# Gripping a Greasy Helix Beside an Exposed Loop

How does an antibody hold a surface that is oily in the middle, polar at the rim and open along its backbone? This site on a thioredoxin family protein from a Bacteroidales bacterium poses that problem. A short helix offers isoleucine and methionine side chains, which favor non-polar partners. Acidic residues sit nearby, and the loop after the helix exposes backbone groups that want hydrogen bonds. A good binder has to satisfy all three.

The structures here are predicted, and every verdict on binding comes from a score computed on a predicted interface, not from an experiment.

Target sequence: MNIKILGAGCSRCNDLAQHTAESVHETGISADIQKIGEITEIMKYQILSTPALVINEKVVSSGKVLSKAEIIEIIRKEISG

Starting antibody, heavy and light variable domains: VH: QVQLVQSGAEVKKPGSSVKVSCKASGGSISTFIISWVRQAPGQGLEWMGWIFPRLDMDNYAQKFQGRVIITADESSNTAYMELNSLKSEDTAVYYCAKIYQEGGRRRGINLKGGLDIWGQGTMVTVSS VL: DIVLTQTPLSLPVSLGDQASISCRSSQSLLHSNGNTYLHWYLQKPGQSPKLLIYKVSNRFSGVPDRFSGSGSGTDFTLKISRVEAEDLGVYFCSQTFKNLRTTFGAGTKLELK

Residues are numbered sequentially along each chain, not by an antibody scheme. In the starting model, heavy-chain Ile33, Trp50, Phe52, Met57 and Leu111 cover target Ile39 and its neighbors, with several also reaching target Met43. Heavy-chain Leu55 lies over the target loop from Ile47 to Thr50. The backbone of the long CDR-H3 bonds to target Met43, Lys44 and Gln46, while light-chain His31, Asn33, Asn99 and Leu100 work around target Glu38 to Glu41.

Each mutant is compared with the baseline, the best design so far, which changes only where the text says so.

## The heavy-chain face over the helix

What happens when heavy-chain phenylalanine 52 to isoleucine is combined with heavy-chain arginine 105 to phenylalanine?

Result: The modelled interface deteriorates. Phe52 lies against target Ile39 and Met43, and the backbone of Arg105 bonds to target Gln46. The mutant's placement is too uncertain to compare contacts, so the loss can't be assigned to either replacement.

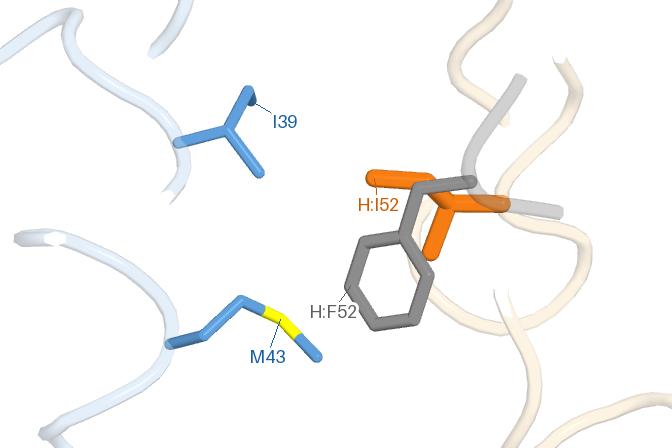
Heavy-chain phenylalanine 52 (gray) to isoleucine (orange), with target Ile39 and Met43 in blue. Only one of the repeated predictions is pictured each time, with dashes for its possible hydrogen bonds; the text goes by what most predictions agree on, which may be fewer bonds.

Can the helix accept a polar aromatic ring, with heavy-chain leucine 111 to tyrosine made alongside heavy-chain threonine 31 to serine?

Result: The mutant is predicted to bind more tightly and becomes the baseline. Tyr111 keeps target Thr40 and Met43 but gives up Ile39, while heavy-chain Ile99 now meets Met43. Ile33 loosens its hold on the helix. Residue 31 has no steady target contact before or after, yet the pair was not separated, and the contacts don't fully explain the gain.

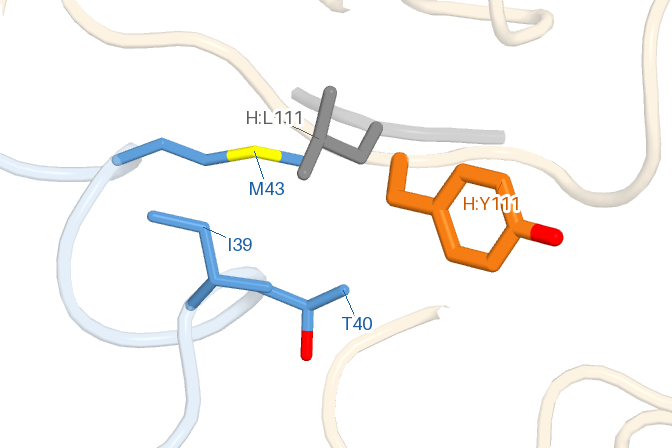
Heavy-chain leucine 111 to tyrosine, near target Ile39, Thr40 and Met43.

Does the shape of a non-polar side chain matter in CDR-H1, where heavy-chain isoleucine 33 to leucine is the only replacement?

Result: The predicted effect is positive, and Leu33 joins the baseline with Ser31 and Tyr111. Ile33 was only grazing target Ile39 and Met43; Leu33 settles against Met43. Tyr111 gives up its own Met43 contact but stays on Thr40. Leucine's differently branched side chain probably suits this spot better.

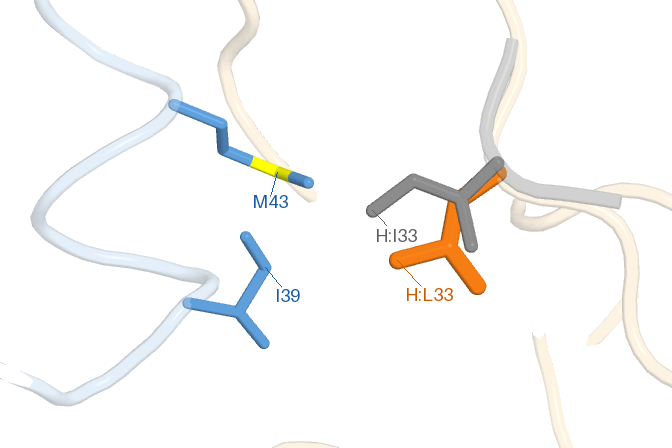
Heavy-chain isoleucine 33 to leucine, beside target Ile39 and Met43.

## The light-chain rim and CDR-H1

Is an aromatic ring needed at the edge of CDR-L3, or will light-chain phenylalanine 97 to leucine serve?

Result: The modelled interface is essentially unchanged. Both side chains merely graze target Glu38. Elsewhere the model trades light-chain Asn33's bond to Glu41 and Asn99's contacts with Glu38 for a His31 bond to Glu38. Such a peripheral position probably has little say in binding.

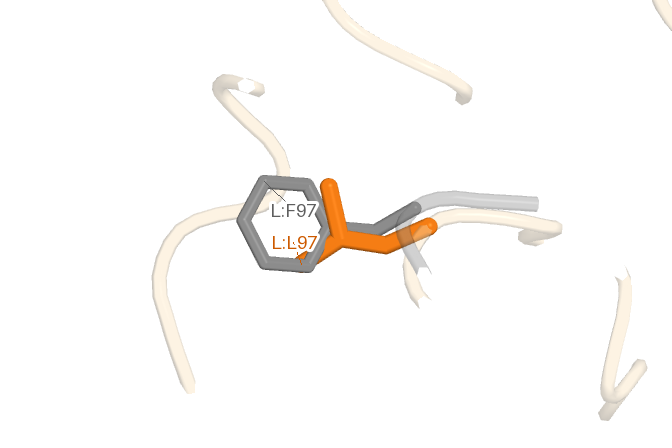
Light-chain phenylalanine 97 to leucine, with no target residue close enough to be drawn.

Can CDR-H1 turn polar, with heavy-chain leucine 33 to glutamine joined by light-chain lysine 98 to arginine?

Result: The mutant is predicted to bind much more weakly. Leu33 rests on target Met43, whereas Gln33 only skims Ile39 and Met43, and heavy-chain Phe52 loses Ile39. A polar side chain is probably a poor match for this oily patch, though this mutant alone does not rule out a part for Arg98.

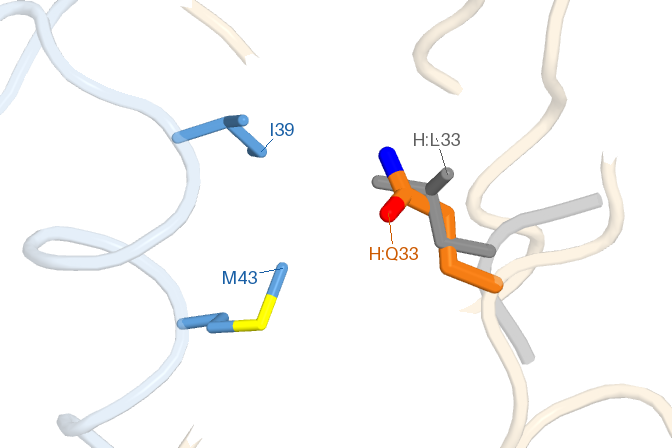
Heavy-chain leucine 33 to glutamine, beside target Ile39 and Met43.

What if the heavy chain gains a charge and loses bulk, through leucine 33 to lysine and leucine 55 to alanine?

Result: The modelled interface deteriorates badly. The baseline leucines cover target Met43 and the stretch from Ile47 to Ser49; no dependable new arrangement emerges to show what replaces them. Both changes remove non-polar surface, a plausible cause, but their shares are unknown.

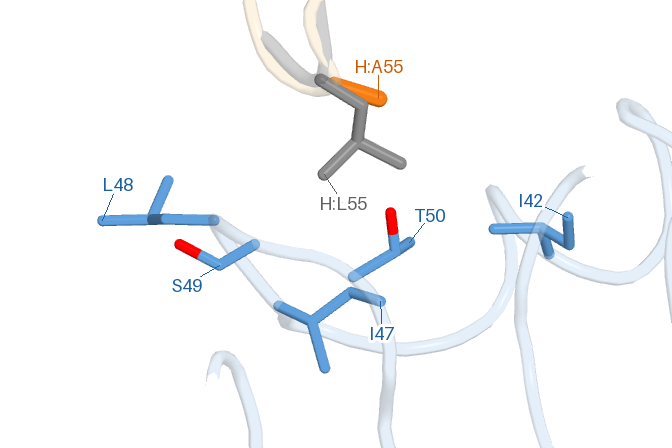
Heavy-chain leucine 55 to alanine, laid onto the earlier design's pose, with target Ile42, Ile47, Leu48, Ser49 and Thr50.

Does it matter which positive side chain sits near the acidic rim, when light-chain lysine 98 to arginine is made alone?

Result: The predicted effect is neutral. Lysine and arginine both carry a positive charge, and both only brush target Glu38. This also points to Gln33 as the main source of the earlier loss in which Arg98 took part.

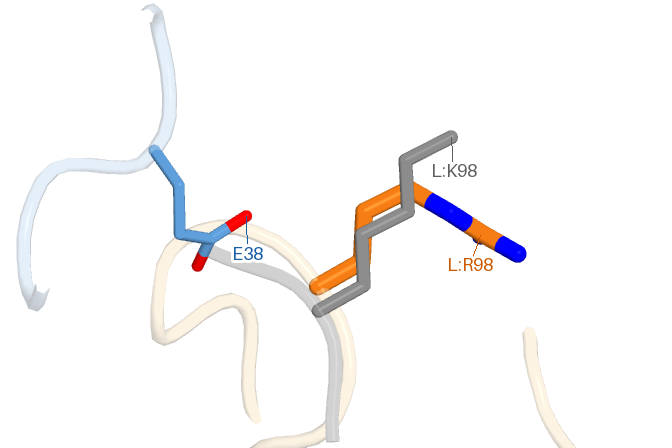
Light-chain lysine 98 to arginine, near target Glu38.

Could a charge replace oil on the light chain, with leucine 100 to arginine made together with phenylalanine 97 to leucine?

Result: Predicted binding holds level. Leu100 packs against target Ile39 and Thr40; Arg100 instead forms a salt bridge with Glu38 and bonds to Thr40. The new charge pairing probably offsets the lost non-polar contact. Leu97 was neutral alone, so Arg100 appears tolerated as well.

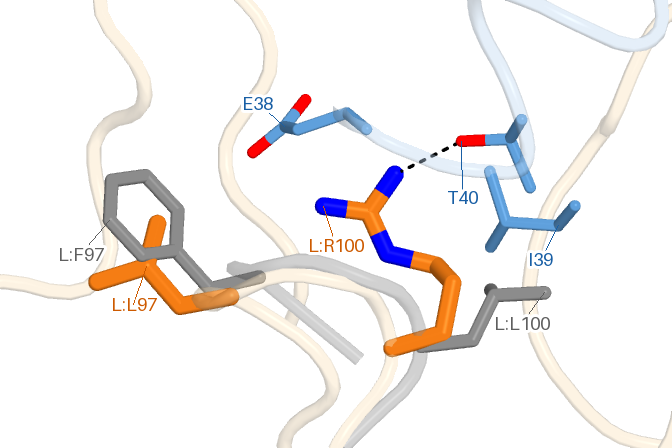
Light-chain leucine 100 to arginine and phenylalanine 97 to leucine, near target Glu38, Ile39 and Thr40.

## CDR-H3 and its neighbors

Can the tip of CDR-H3 carry more bulk, with heavy-chain glycine 108 to methionine and isoleucine 109 to leucine?

Result: The mutant is predicted to bind more weakly. Met108 packs on target Lys44, and the side chain of heavy-chain Arg54 gains bonds to the backbone of Met43 and Tyr45. However, residue 109 loses its backbone pairing with Met43. The added contacts evidently don't compensate, and the pair leaves the cause open.

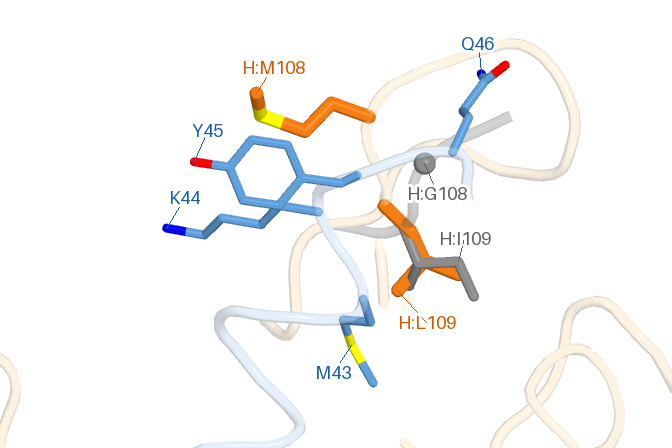
Heavy-chain isoleucine 109 to leucine and glycine 108 to methionine, near target Met43, Lys44, Tyr45 and Gln46.

How much rests on two polar groups, tested by heavy-chain tyrosine 111 to phenylalanine with light-chain asparagine 99 to isoleucine?

Result: The predicted effect is strongly negative. Tyr111 packs on target Thr40. Asn99 bonds to Glu38 through its backbone and to the backbone of Ile39 through its side chain. Isoleucine cannot make that side-chain bond, a likely handicap, but Phe111 may contribute too, and the mutant's pose is unclear.

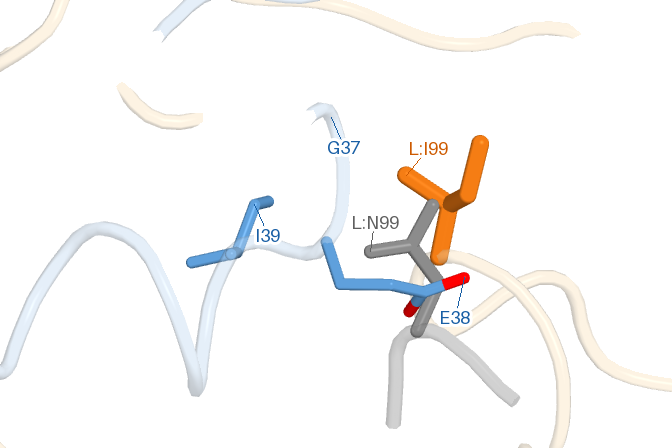
Light-chain asparagine 99 to isoleucine, near target Gly37, Glu38 and Ile39.

Will smaller or reshaped non-polar groups do, with heavy-chain tryptophan 50 to leucine and isoleucine 109 to leucine?

Result: The modelled interface deteriorates sharply. Trp50 covers target Ile39, and Ile109 both packs on Met43 and pairs with its backbone. Leucine offers less surface than tryptophan, a possible reason for the loss, although the mutant's contacts can't be read and the pair is unresolved.

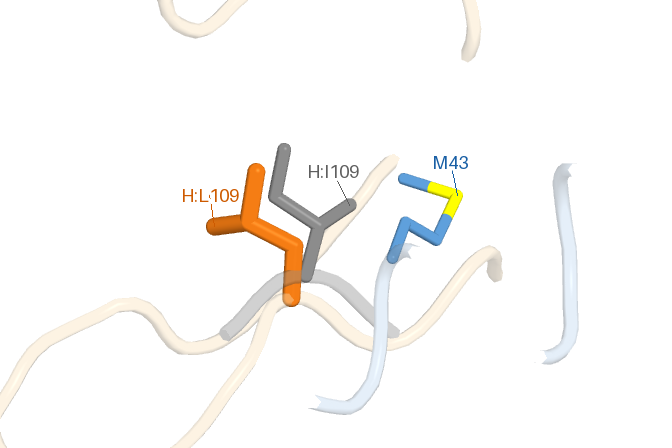
Heavy-chain isoleucine 109 to leucine, beside target Met43.

Would a long positive side chain work beside the helix, with heavy-chain tyrosine 111 to arginine as the sole replacement?

Result: Far weaker binding is predicted. Tyr111's packing on target Thr40 has no reliable successor in the model. Here the loss belongs to one position: arginine is no substitute for tyrosine, probably because it brings charge and lacks the aromatic ring.

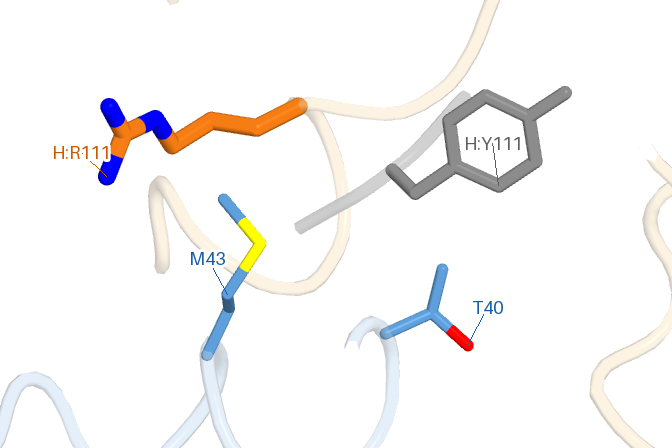
Heavy-chain tyrosine 111 to arginine, near target Thr40 and Met43.

What does heavy-chain isoleucine 109 to leucine do by itself?

Result: There is no meaningful predicted change. Leu109 keeps both the packing on target Met43 and the backbone pairing with it, as expected of two similar non-polar residues. The earlier losses therefore point toward Met108 and Leu50, unless the combinations themselves matter.

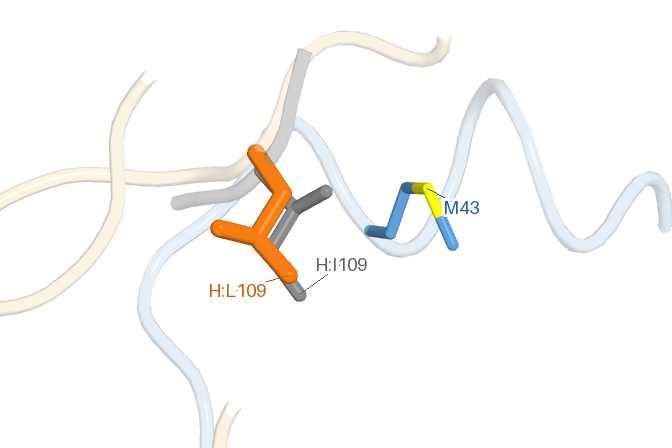
Heavy-chain isoleucine 109 to leucine, with target Met43.

## CDR-H2 over the loop and helix

Can a polar ring cover the target loop, with heavy-chain leucine 55 to histidine and light-chain asparagine 99 to tyrosine?

Result: The modelled interface is much worse. Leu55 packs on target Ile47, Leu48 and Ser49, while Asn99 holds Glu38 and Ile39. The model gives no trustworthy view of their successors. Histidine's polarity may suit the loop poorly, but Tyr99 could be equally to blame.

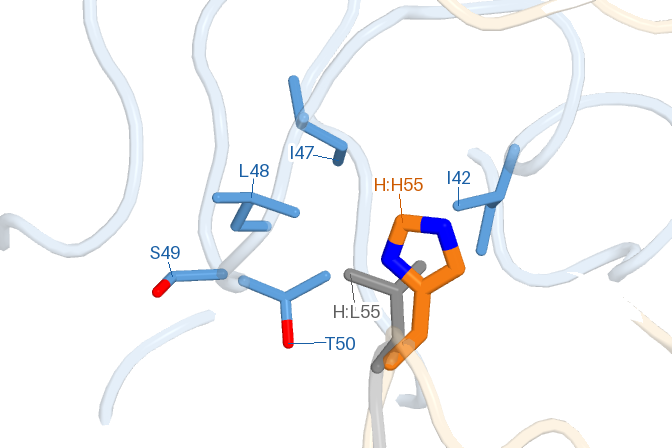
Heavy-chain leucine 55 to histidine, laid onto the earlier design's pose, with target Ile42, Ile47, Leu48, Ser49 and Thr50.

What if the loop's neighbor is stiffened, with heavy-chain arginine 54 to proline alongside glycine 108 to methionine?

Result: The predicted effect is negative. Arg54 has only light contact with target Ile47 and Leu48, and Pro54 just grazes Leu48. Met108 again packs on Lys44 without a net benefit. Its bulk may be unwelcome where glycine fits, though Pro54's share is unknown.

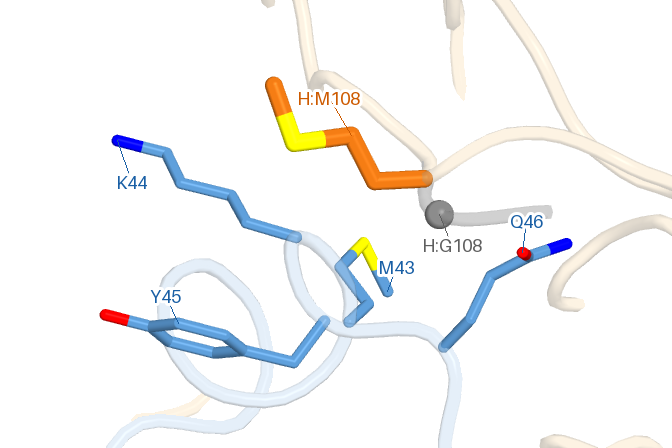
Heavy-chain glycine 108 to methionine, near target Met43, Lys44, Tyr45 and Gln46.

Is a larger aromatic better over the loop, with heavy-chain leucine 55 to tyrosine and light-chain asparagine 99 to glycine?

Result: The mutant is predicted to bind far more weakly. No clear pose shows how Tyr55 meets the loop. Gly99 has no side chain to bond with the backbone of target Ile39, a likely cost, but the two replacements remain entangled.

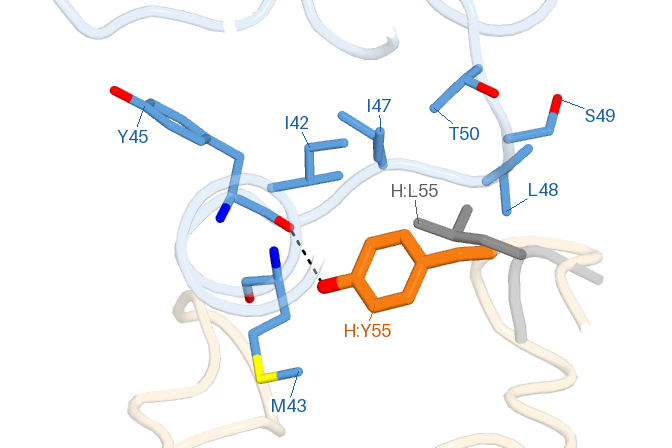
Heavy-chain leucine 55 to tyrosine, near target Ile42, Met43, Tyr45, Ile47, Leu48, Ser49 and Thr50.

Does the loop accept a negative charge, with heavy-chain leucine 55 to aspartate and light-chain lysine 98 to arginine?

Result: The modelled interface deteriorates. Asp55 keeps target Ile47 but loses Leu48 and Ser49; new Arg54 side-chain bonds to the backbone of Met43 and Tyr45 don't rescue it. Since Arg98 is neutral alone, Asp55 is the likelier culprit, its charge a poor fit for non-polar neighbors.

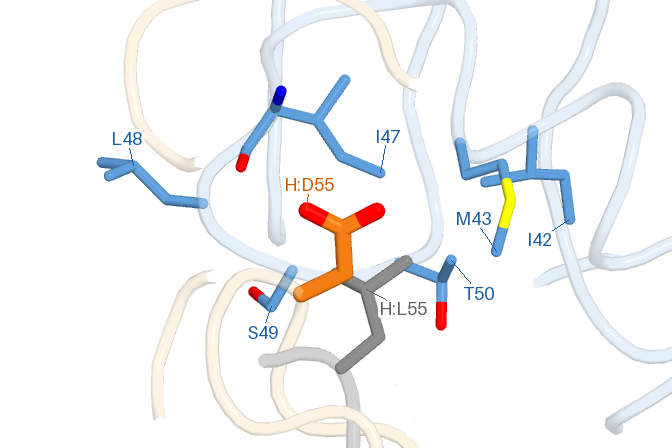
Heavy-chain leucine 55 to aspartate, near target Ile42, Met43, Ile47, Leu48, Ser49 and Thr50.

And does the helix accept one, with heavy-chain phenylalanine 52 to glutamate made alone?

Result: Weaker binding is predicted. Glu52 still touches target Ile39 but loses Met43, which heavy-chain Ile99 also releases. Leu33, Leu55 and Met57 pick up other helix contacts, without making up the difference. A charged side chain probably sits badly against this oily surface.

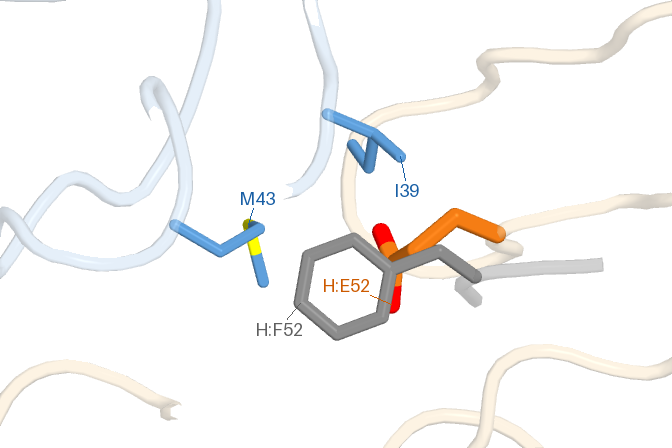
Heavy-chain phenylalanine 52 to glutamate, near target Ile39 and Met43.

The best design therefore carries heavy-chain Ser31, Leu33 and Tyr111. Its predicted improvement over the start is large, though the model is only moderately confident in the interface.

Final antibody, heavy and light variable domains: VH: QVQLVQSGAEVKKPGSSVKVSCKASGGSISSFLISWVRQAPGQGLEWMGWIFPRLDMDNYAQKFQGRVIITADESSNTAYMELNSLKSEDTAVYYCAKIYQEGGRRRGINYKGGLDIWGQGTMVTVSS VL: DIVLTQTPLSLPVSLGDQASISCRSSQSLLHSNGNTYLHWYLQKPGQSPKLLIYKVSNRFSGVPDRFSGSGSGTDFTLKISRVEAEDLGVYFCSQTFKNLRTTFGAGTKLELK

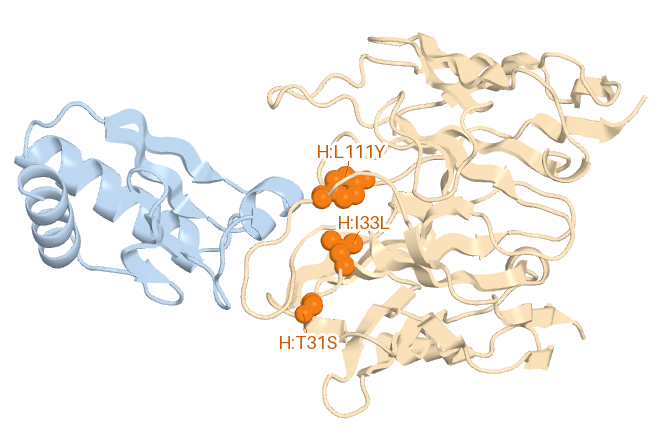
The whole final complex, with the target in pale blue, the binder in pale orange and the side chains that differ from the start as orange spheres.

## What this target wants from a binder

The predictions favor a non-polar heavy-chain center. Over target Ile39 and Met43, they support leucine at 33, phenylalanine at 52 and, less certainly, tryptophan at 50. Tyrosine at 111 suits Thr40; arginine there is strongly disfavored, while phenylalanine was tried only in a pair. Over the loop, leucine at 55 is the safest choice: every substitute scored worse, though always with a second replacement.

At the tip of CDR-H3, the predictions favor small glycine at 108, with isoleucine or leucine at 109. On the light chain, Asn99 looks important for reaching Glu38 and Ile39, but it was never tested alone. Positions 97, 98 and 100 appear more forgiving, and arginine at 100 can engage Glu38.

Above all, avoid placing charge against the oily helix and loop, and don't assume that an added contact means better predicted binding.